Scientist: The binder covers a surface of strands and neighbouring loops on a YceI family protein from Sphingomonadaceae.

The target sequence is: MSTPRKTLSLSRVVAPAEGPALTGDAQIIAQAVRRKLAITAVYNRTSMVIAPHILYTKHDDLFIDGVVTLRDGKVPAEPKLGTFKLAGLNNVSLTVDSFTVQPFYDPADAKYEGVTVAKVD

The starting minibinder, 63 residues long, is: MEEKVRRVAREYAKYAEGWPFEQFFYTVVHEVERQFGDVTKEQYREIKRIVRELYEEYLRAQQ

Backbone model:
Amino acid sequence: MSTPRKTLSLSRVVAPAEGPALTGDAQIIAQAVRRKLAITAVYNRTSMVIAPHILYTKHDDLFIDGVVTLRDGKVPAEPKLGTFKLAGLNNVSLTVDSFTVQPFYDPADAKYEGVTVAKVD
Amino acid sequence: MEEKVRRVAREYAKYAEGWPFEQFFYTVVHEVERQFGDVTKEQYREIKRIVRELYEEYLRAQQ
Repeated sequence: MSTPRKTLSLSRVVAPAEGPALTGDAQIIAQAVRRKLAITAVYNRTSMVIAPHILYTKHDDLFIDGVVTLRDGKVPAEPKLGTFKLAGLNNVSLTVDSFTVQPFYDPADAKYEGVTVAKVD
Repeated sequence: MEEKVRRVAREYAKYAEGWPFEQFFYTVVHEVERQFGDVTKEQYREIKRIVRELYEEYLRAQQ
């Protein structure tokens, strides 16, 4: 039997446990981040496969930083972490394709000072 | 502000050809904020205009 968490999610103190509300696409992406699975999406009319490393807030909007592995059917010349506004992603789907966390990803980067919804471990 | 934005955007110039504008823009503006502090909504719009011009310039230079 696991040790109970005495920090109880008391109704009056749910604020620490209340992250940003997740919509359908955010839930898909959070799952993808936690399981290290790629997603497919369309961003600014470009079809992409993305390895999402972190889902976070900035200025009350949700963003992901991820590595594009396929863009309009082409493999990018080198892996690079890019930033995507979640609201601009269309047709988000979870894939079964796992990814490895890229060594240039730094979870301690100051840009991630907002609320982190999910990040790779 | 404009000089700071140009300095950061240049670090990403080689990616303009492959990246859709919105990816380029959010990558640049979040890096500007990391280096120089958060910007206002008005500055955000002005930065977007500047970055769009730079993005198009970088695309032309890579022909």

How do they meet?

Colleague: The binder's second helix lies across the target's Tyr43, Phe63 and Thr83, reaching Lys58 and His59. Its first helix meets the target's Glu78 and Lys80. Every structure and binding outcome here is a computational prediction, not a measurement.

Scientist: What is the expected effect of E22H with Y26W?

Colleague: Binding is expected to diminish. The binder's His22 adds hydrogen bonds to the target's Asn44, Trp26 keeps tyrosine's packing against the target's Phe63, Thr83 and Lys85, and the binder's Tyr44 gains a hydrogen bond to the target's His59. These contacts don't explain the decline.

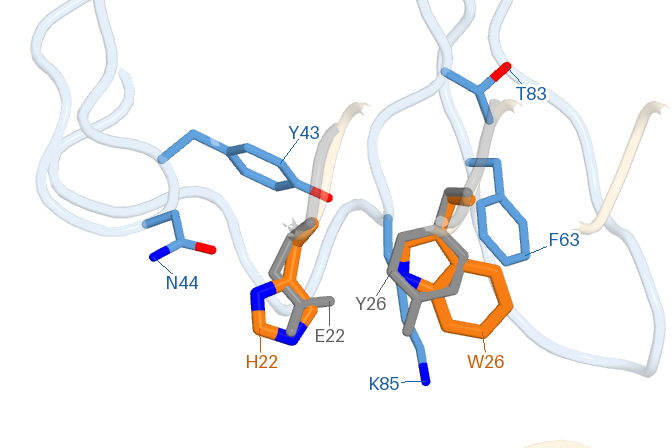
E22H and Y26W near the target's Tyr43, Asn44 and Phe63, with old side chains gray, new ones orange and target residues blue. These views use one predicted model apiece and draw its polar contacts as dashes; the description keeps to bonds found in a majority of the models.

Scientist: Do P20V and E33S reduce binding?

Colleague: Yes, sharply, in the prediction, which finds no reliable pose. The binder's Pro20 ordinarily rests on the target's Asn44, Thr46 and Met48, while its Glu33 forms a salt bridge with the target's Lys58 and a hydrogen bond with His59. Valine may loosen the loop, and serine is short and uncharged.

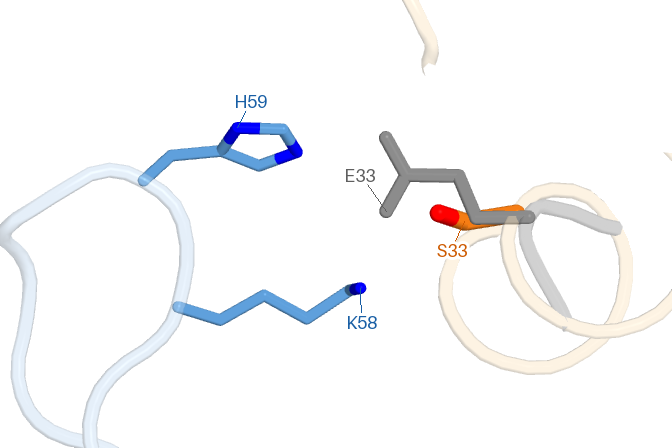
E33S overlaid on the earlier pose, beside the target's Lys58 and His59.

Scientist: Assess whether R34G with Y44M damages binding.

Colleague: It doesn't; predicted binding improves, making this the running best. The binder's Arg34 packed against the target's Lys111, which Gly34 only grazes, and its Met44 brushes the target's His59. The binder's Glu31 gains a salt bridge to Lys111, despite nearing the target's like-charged Asp109, while the first helix loses polar bonds to the target's Glu78. Removing a positive charge beside Lys111 may help, though neither edit is isolated.

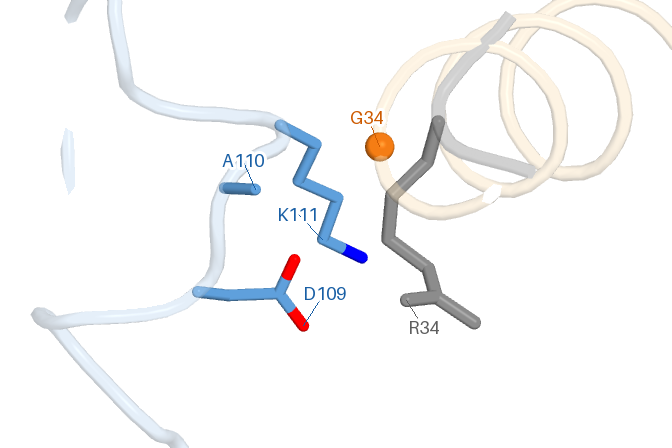
R34G beside the target's Asp109, Ala110 and Lys111.

Scientist: Do P20W and T27N improve complementarity?

Colleague: No, modelled binding worsens greatly, and the placement becomes uncertain. Tryptophan may be too bulky for the binder's Pro20 site against the target's Thr46 and Met48. Asparagine may miss the hydrogen bond from the binder's Thr27 to the target's Thr83 backbone.

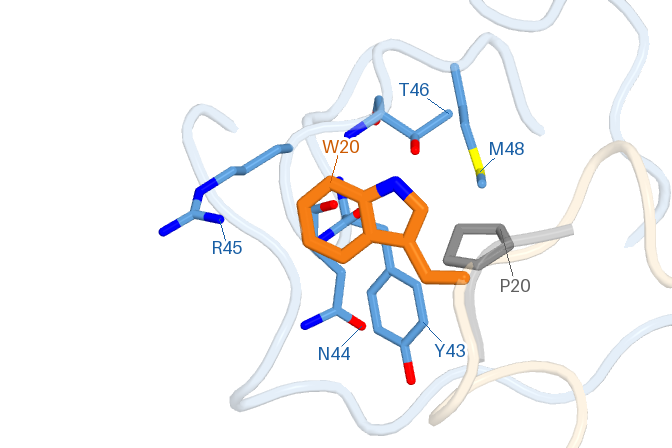
P20W overlaid on the earlier pose, near the target's Tyr43, Thr46 and Met48.

Scientist: What should I expect from E22A with Y26F?

Colleague: Much weaker predicted binding, without a dependable pose. Alanine shortens the binder's Glu22, which lies against the target's Tyr43 and Asn44. Phenylalanine keeps the ring of the binder's Tyr26 but drops its hydroxyl. This round cannot separate their effects.

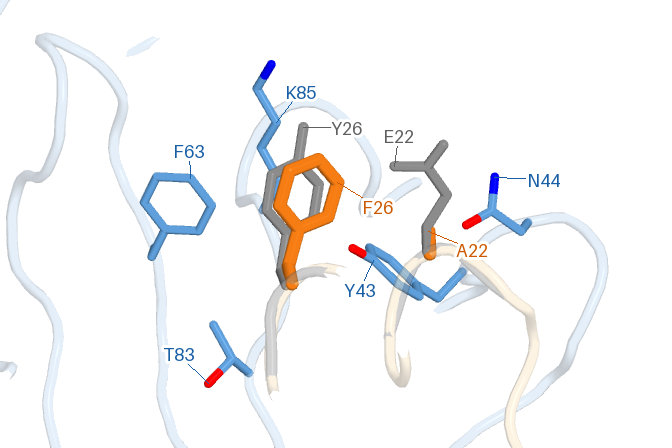
E22A and Y26F overlaid on the earlier pose, near the target's Tyr43, Asn44 and Phe63.

Scientist: Do Y26E and E33Y weaken binding?

Colleague: Yes, predicted binding falls steeply, and no clear pose emerges. The binder trades a ring for a charge beside the target's Phe63, and a charge for a ring beside the target's Lys58. That plausibly costs both hydrophobic packing and a salt bridge.

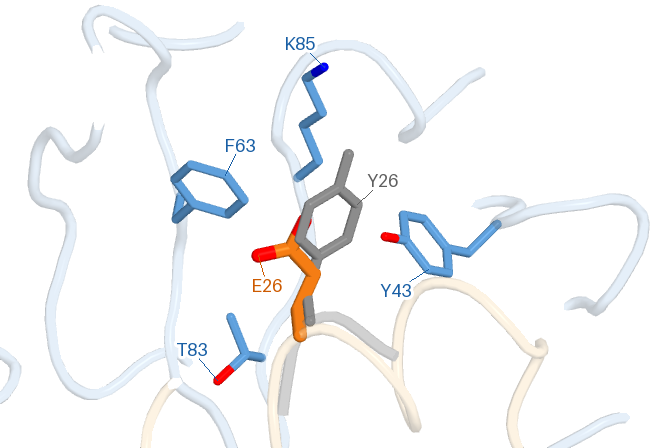
Y26E overlaid on the earlier pose, near the target's Phe63, Thr83 and Lys85.

Scientist: Does D38L with V39P do any damage?

Colleague: It does; computed binding suffers. The binder's Asp38 formed a salt bridge with the target's Lys58, whereas Leu38 merely skims the target's His59. Pro39 loses valine's faint touch on that histidine, and the binder's Glu33 stops packing there. The lost charge pair or a stiffened loop could be responsible.

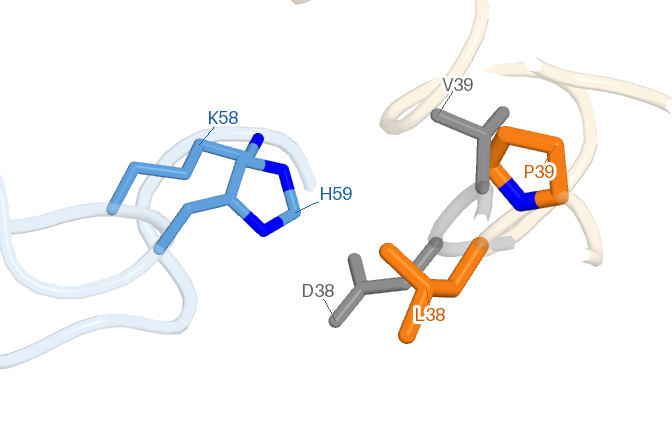
D38L and V39P near the target's Lys58 and His59.

Scientist: Is the fit better with E22N and E33I?

Colleague: No, binding is predicted to be far worse, with the pose unresolved. Asparagine neutralizes the binder's position 22 beside the target's Tyr43. Isoleucine at 33 can neither pair with the target's Lys58 nor hydrogen-bond to His59, a likely cost.

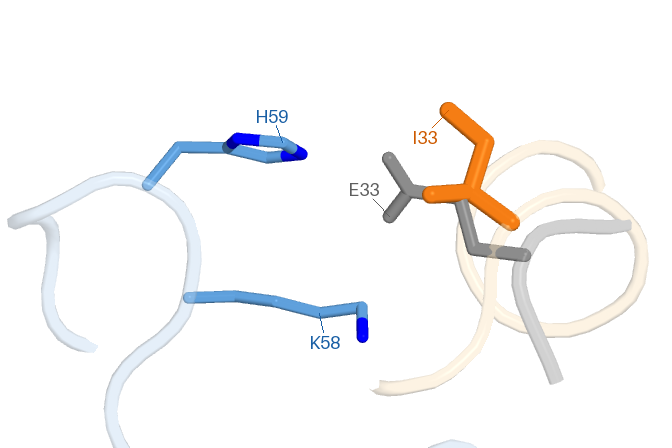
E33I overlaid on the earlier pose, beside the target's Lys58 and His59.

Scientist: What effect is expected from Y26F with D38E?

Colleague: Essentially none on predicted binding, so the running best stays. The binder's Phe26 keeps the packing on the target's Phe63, Thr83 and Lys85. Its Glu38 gives up the bridge to the target's Lys58 but rests on His59, as the binder's Met44 now does. The hydroxyl at 26 seems dispensable, casting suspicion on E22A in the earlier pairing.

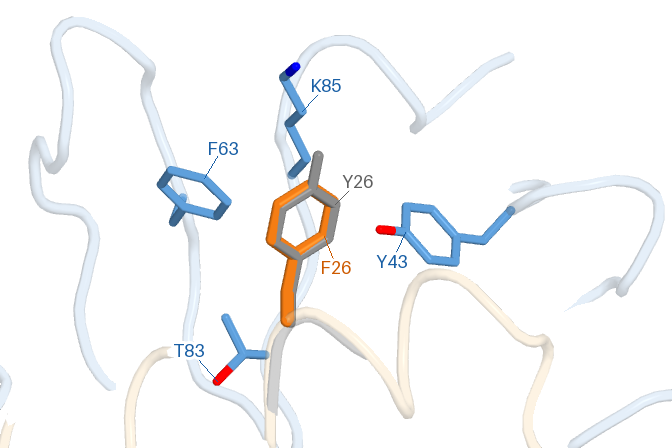
Y26F near the target's Phe63, Thr83 and Lys85.

Scientist: Do E22D and H30V reduce binding?

Colleague: Yes, heavily, by prediction, leaving no trustworthy pose. Aspartate keeps the binder's charge at 22 with less reach. The binder's His30 hydrogen-bonds to the target's Tyr56 and nestles against Lys58, Phe63 and Thr83. Valine has neither its ring nor its polar atoms, so it may fill that site poorly.

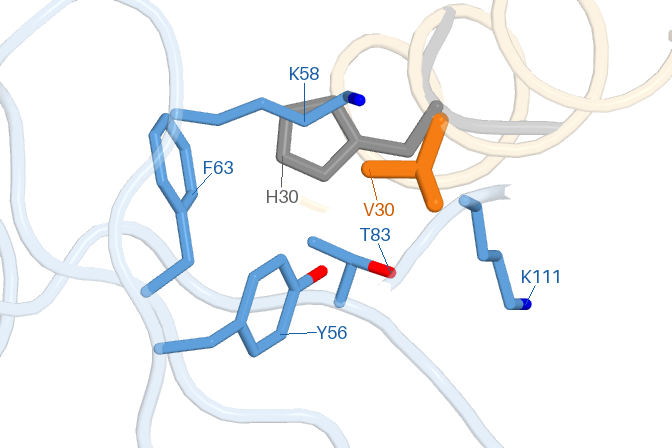
H30V overlaid on the earlier pose, among the target's Tyr56, Lys58, Phe63 and Thr83.

Scientist: Assess whether Y15L, G18R and E22V damage binding.

Colleague: They do; modelled binding suffers badly, with no settled placement. The binder loses Tyr15's ring against the target's Glu78 and Lys80, gains a positive charge near the target's Arg71, and puts a branched hydrophobic residue beside the target's Tyr43. Any of these could contribute.

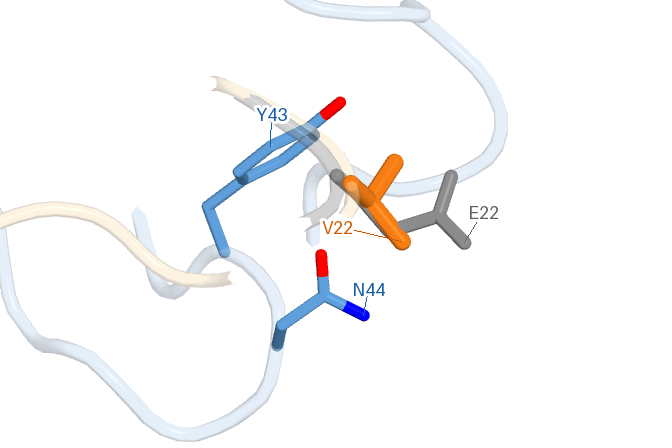
E22V overlaid on the earlier pose, beside the target's Tyr43 and Asn44.

Scientist: Do Q23R, G34A and D38G improve complementarity?

Colleague: No, predicted binding drops drastically, and the pose is uncertain. The binder's Gln23 fits against the target's Tyr43 and Phe84, where arginine may be too long. Ala34 adds a methyl near the target's Lys111, and Gly38 cannot form aspartate's salt bridge to the target's Lys58.

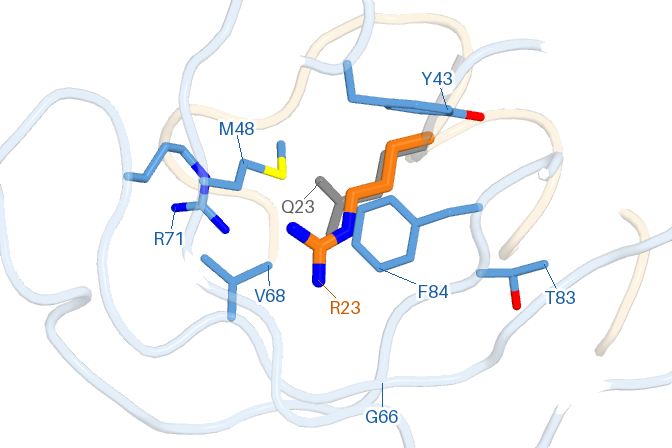
Q23R overlaid on the earlier pose, near the target's Tyr43, Arg71 and Phe84.

Scientist: What is the expected effect of Y26I with E33I?

Colleague: Binding is expected to diminish greatly, with no convincing pose. Isoleucine is hydrophobic, but lacks the flat face that the binder's Tyr26 offers the target's Phe63. The binder also loses its Glu33 bridge to the target's Lys58 again, so the ring's importance remains an inference.

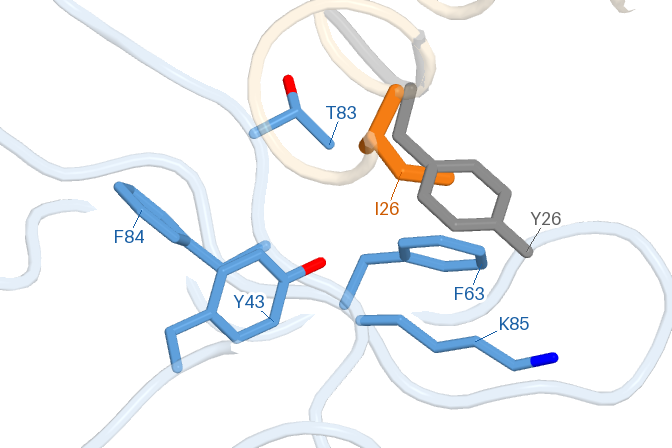
Y26I overlaid on the earlier pose, near the target's Phe63, Thr83 and Lys85.

Scientist: Do Y12W, Y26I and H30Y lower binding?

Colleague: Yes, severely in the prediction, which cannot place the binder reliably. Its Trp12 enlarges the ring lying on the target's Lys80, Ile26 removes the ring beside the target's Phe63, and Tyr30 may crowd histidine's site by the target's Tyr56. The blame can't be divided.

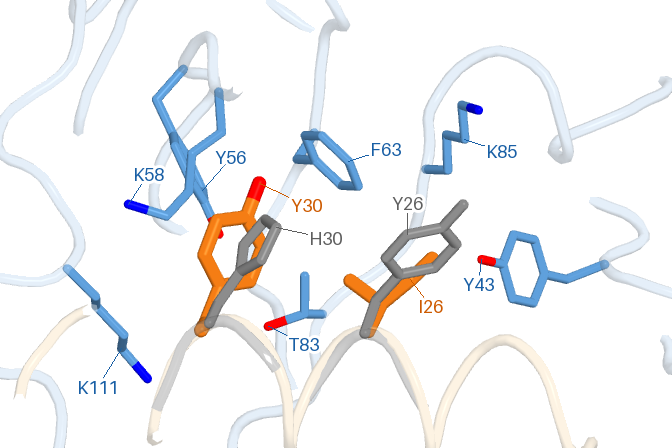
H30Y and Y26I overlaid on the earlier pose, near the target's Tyr56, Phe63 and Thr83.

Scientist: Does D38R with I47V harm binding?

Colleague: It doesn't; predicted binding improves, and both edits join the running best. The binder's Arg38 exchanges aspartate's bridge to the target's Lys58 for one to Glu113. It also packs on the target's His59, as does the binder's Met44. Position 47 makes no lasting target contact before or after, so arginine's reach and charge are the likelier explanation.

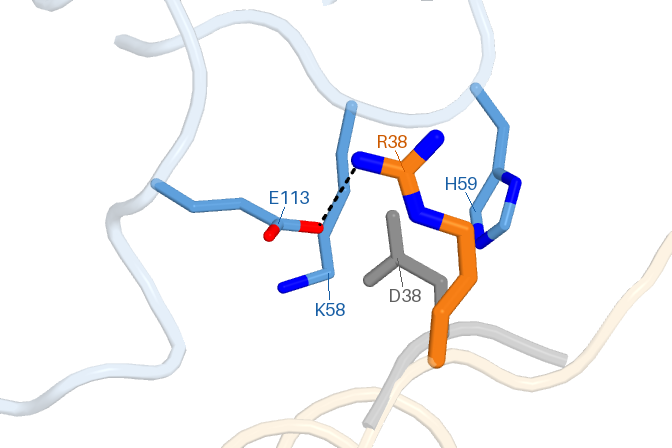
D38R near the target's Lys58, His59 and Glu113.

Scientist: Do K4R, E22D and Q35R improve the fit?

Colleague: Yes, computed binding improves, and this becomes the running best. The binder's Asp22 stays on the target's Tyr43 but leaves Asn44, while positions 4 and 35 still make no steady contact. The binder's Lys14 and Tyr15 regain their salt bridge and hydrogen bond to the target's Glu78. No single edit earns the credit, but aspartate's tolerance here points toward H30V in that earlier loss.

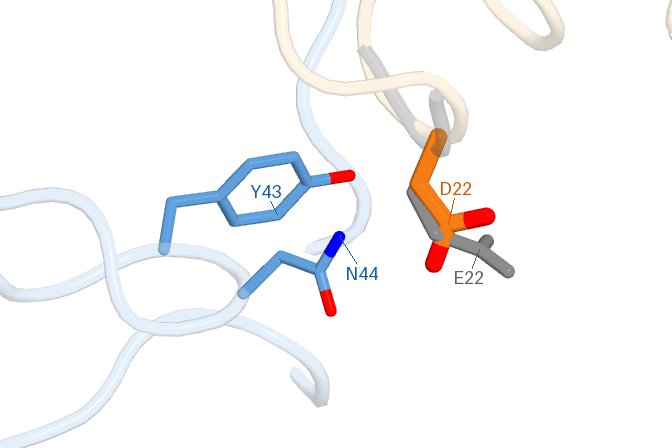
E22D beside the target's Tyr43 and Asn44.

Scientist: What do you expect from Y12L, G34N and R38N?

Colleague: Far weaker predicted binding, with the pose in doubt. The binder's Leu12 removes a ring from the target's Lys80, and Asn34 adds bulk near the target's Asp109 and Lys111. Asn38 lacks arginine's charge for the target's Glu113 and may also miss its hydrogen bond to His59.

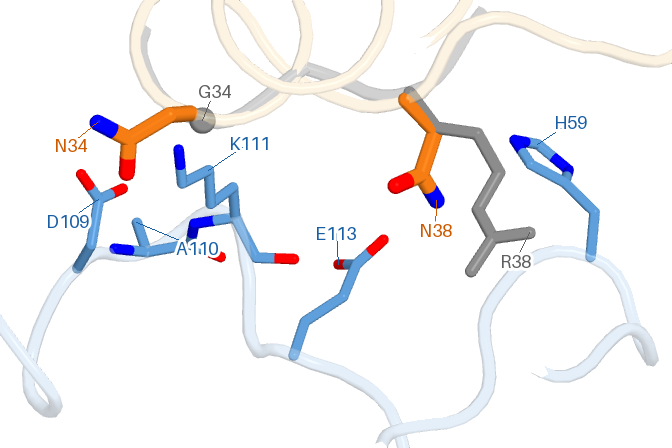
G34N and R38N overlaid on the earlier pose, near the target's His59, Lys111 and Glu113.

Scientist: Do F21L and V39L reduce binding?

Colleague: Yes, the predicted loss is large. The binder's position 21 makes no steady target contact either way, and Leu39 grazes the target's His59 just as valine does. Yet the binder's Lys14 and Tyr15 lose their bonds to the target's Glu78. Altered packing within the binder might shift its first helix, but the contacts alone don't explain so large a drop.

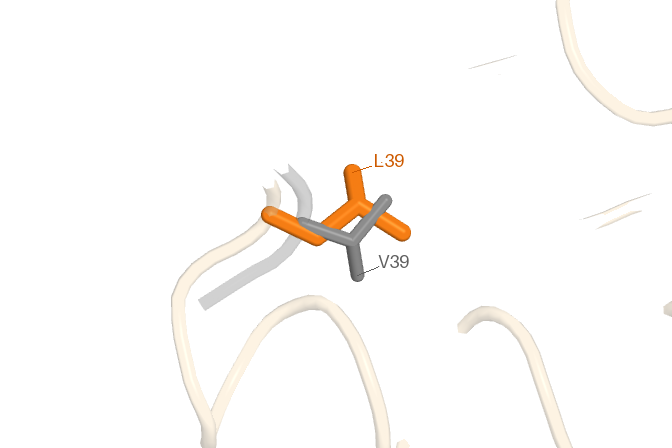
V39L, with no target residue close enough to be drawn.

Scientist: Which design is best overall?

Colleague: The one carrying K4R, E22D, R34G, Q35R, D38R, Y44M and I47V, with a confidently modelled interface and far better predicted binding than the start.

Its sequence is: MEERVRRVAREYAKYAEGWPFDQFFYTVVHEVEGRFGRVTKEQMREVKRIVRELYEEYLRAQQ

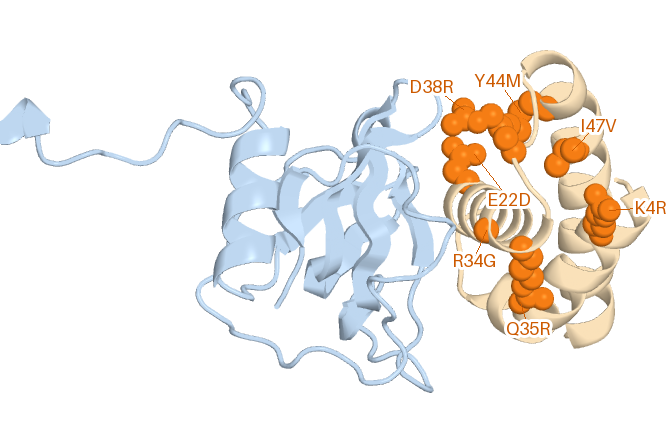
The final complex, with the target pale blue, the binder pale orange and side chains that differ from the start as orange spheres.

Scientist: What does this target want from a binder?

Colleague: Since edits came in groups, individual preferences are inferences. At the centre, the predictions favor a binder with tyrosine or phenylalanine at 26 against the target's Phe63, histidine at 30 bonding to the target's Tyr56, and threonine at 27 bonding to the target's Thr83 backbone. Around the target's Tyr43, they favor the binder's Pro20, Gln23 and an acidic residue at 22.

Toward the edges, they favor matched charges: the binder's Glu33 with the target's Lys58, its Arg38 with the target's Glu113, and its Glu31 with the target's Lys111, alongside glycine at binder position 34. The binder's Tyr12 and Tyr15 supply rings for the target's Lys80.

They disfavor nonaromatic residues at binder position 26, losing the acid at 33, and replacing Pro20 or His30. Even conservative edits with little target contact, such as F21L with V39L, can carry a large predicted cost.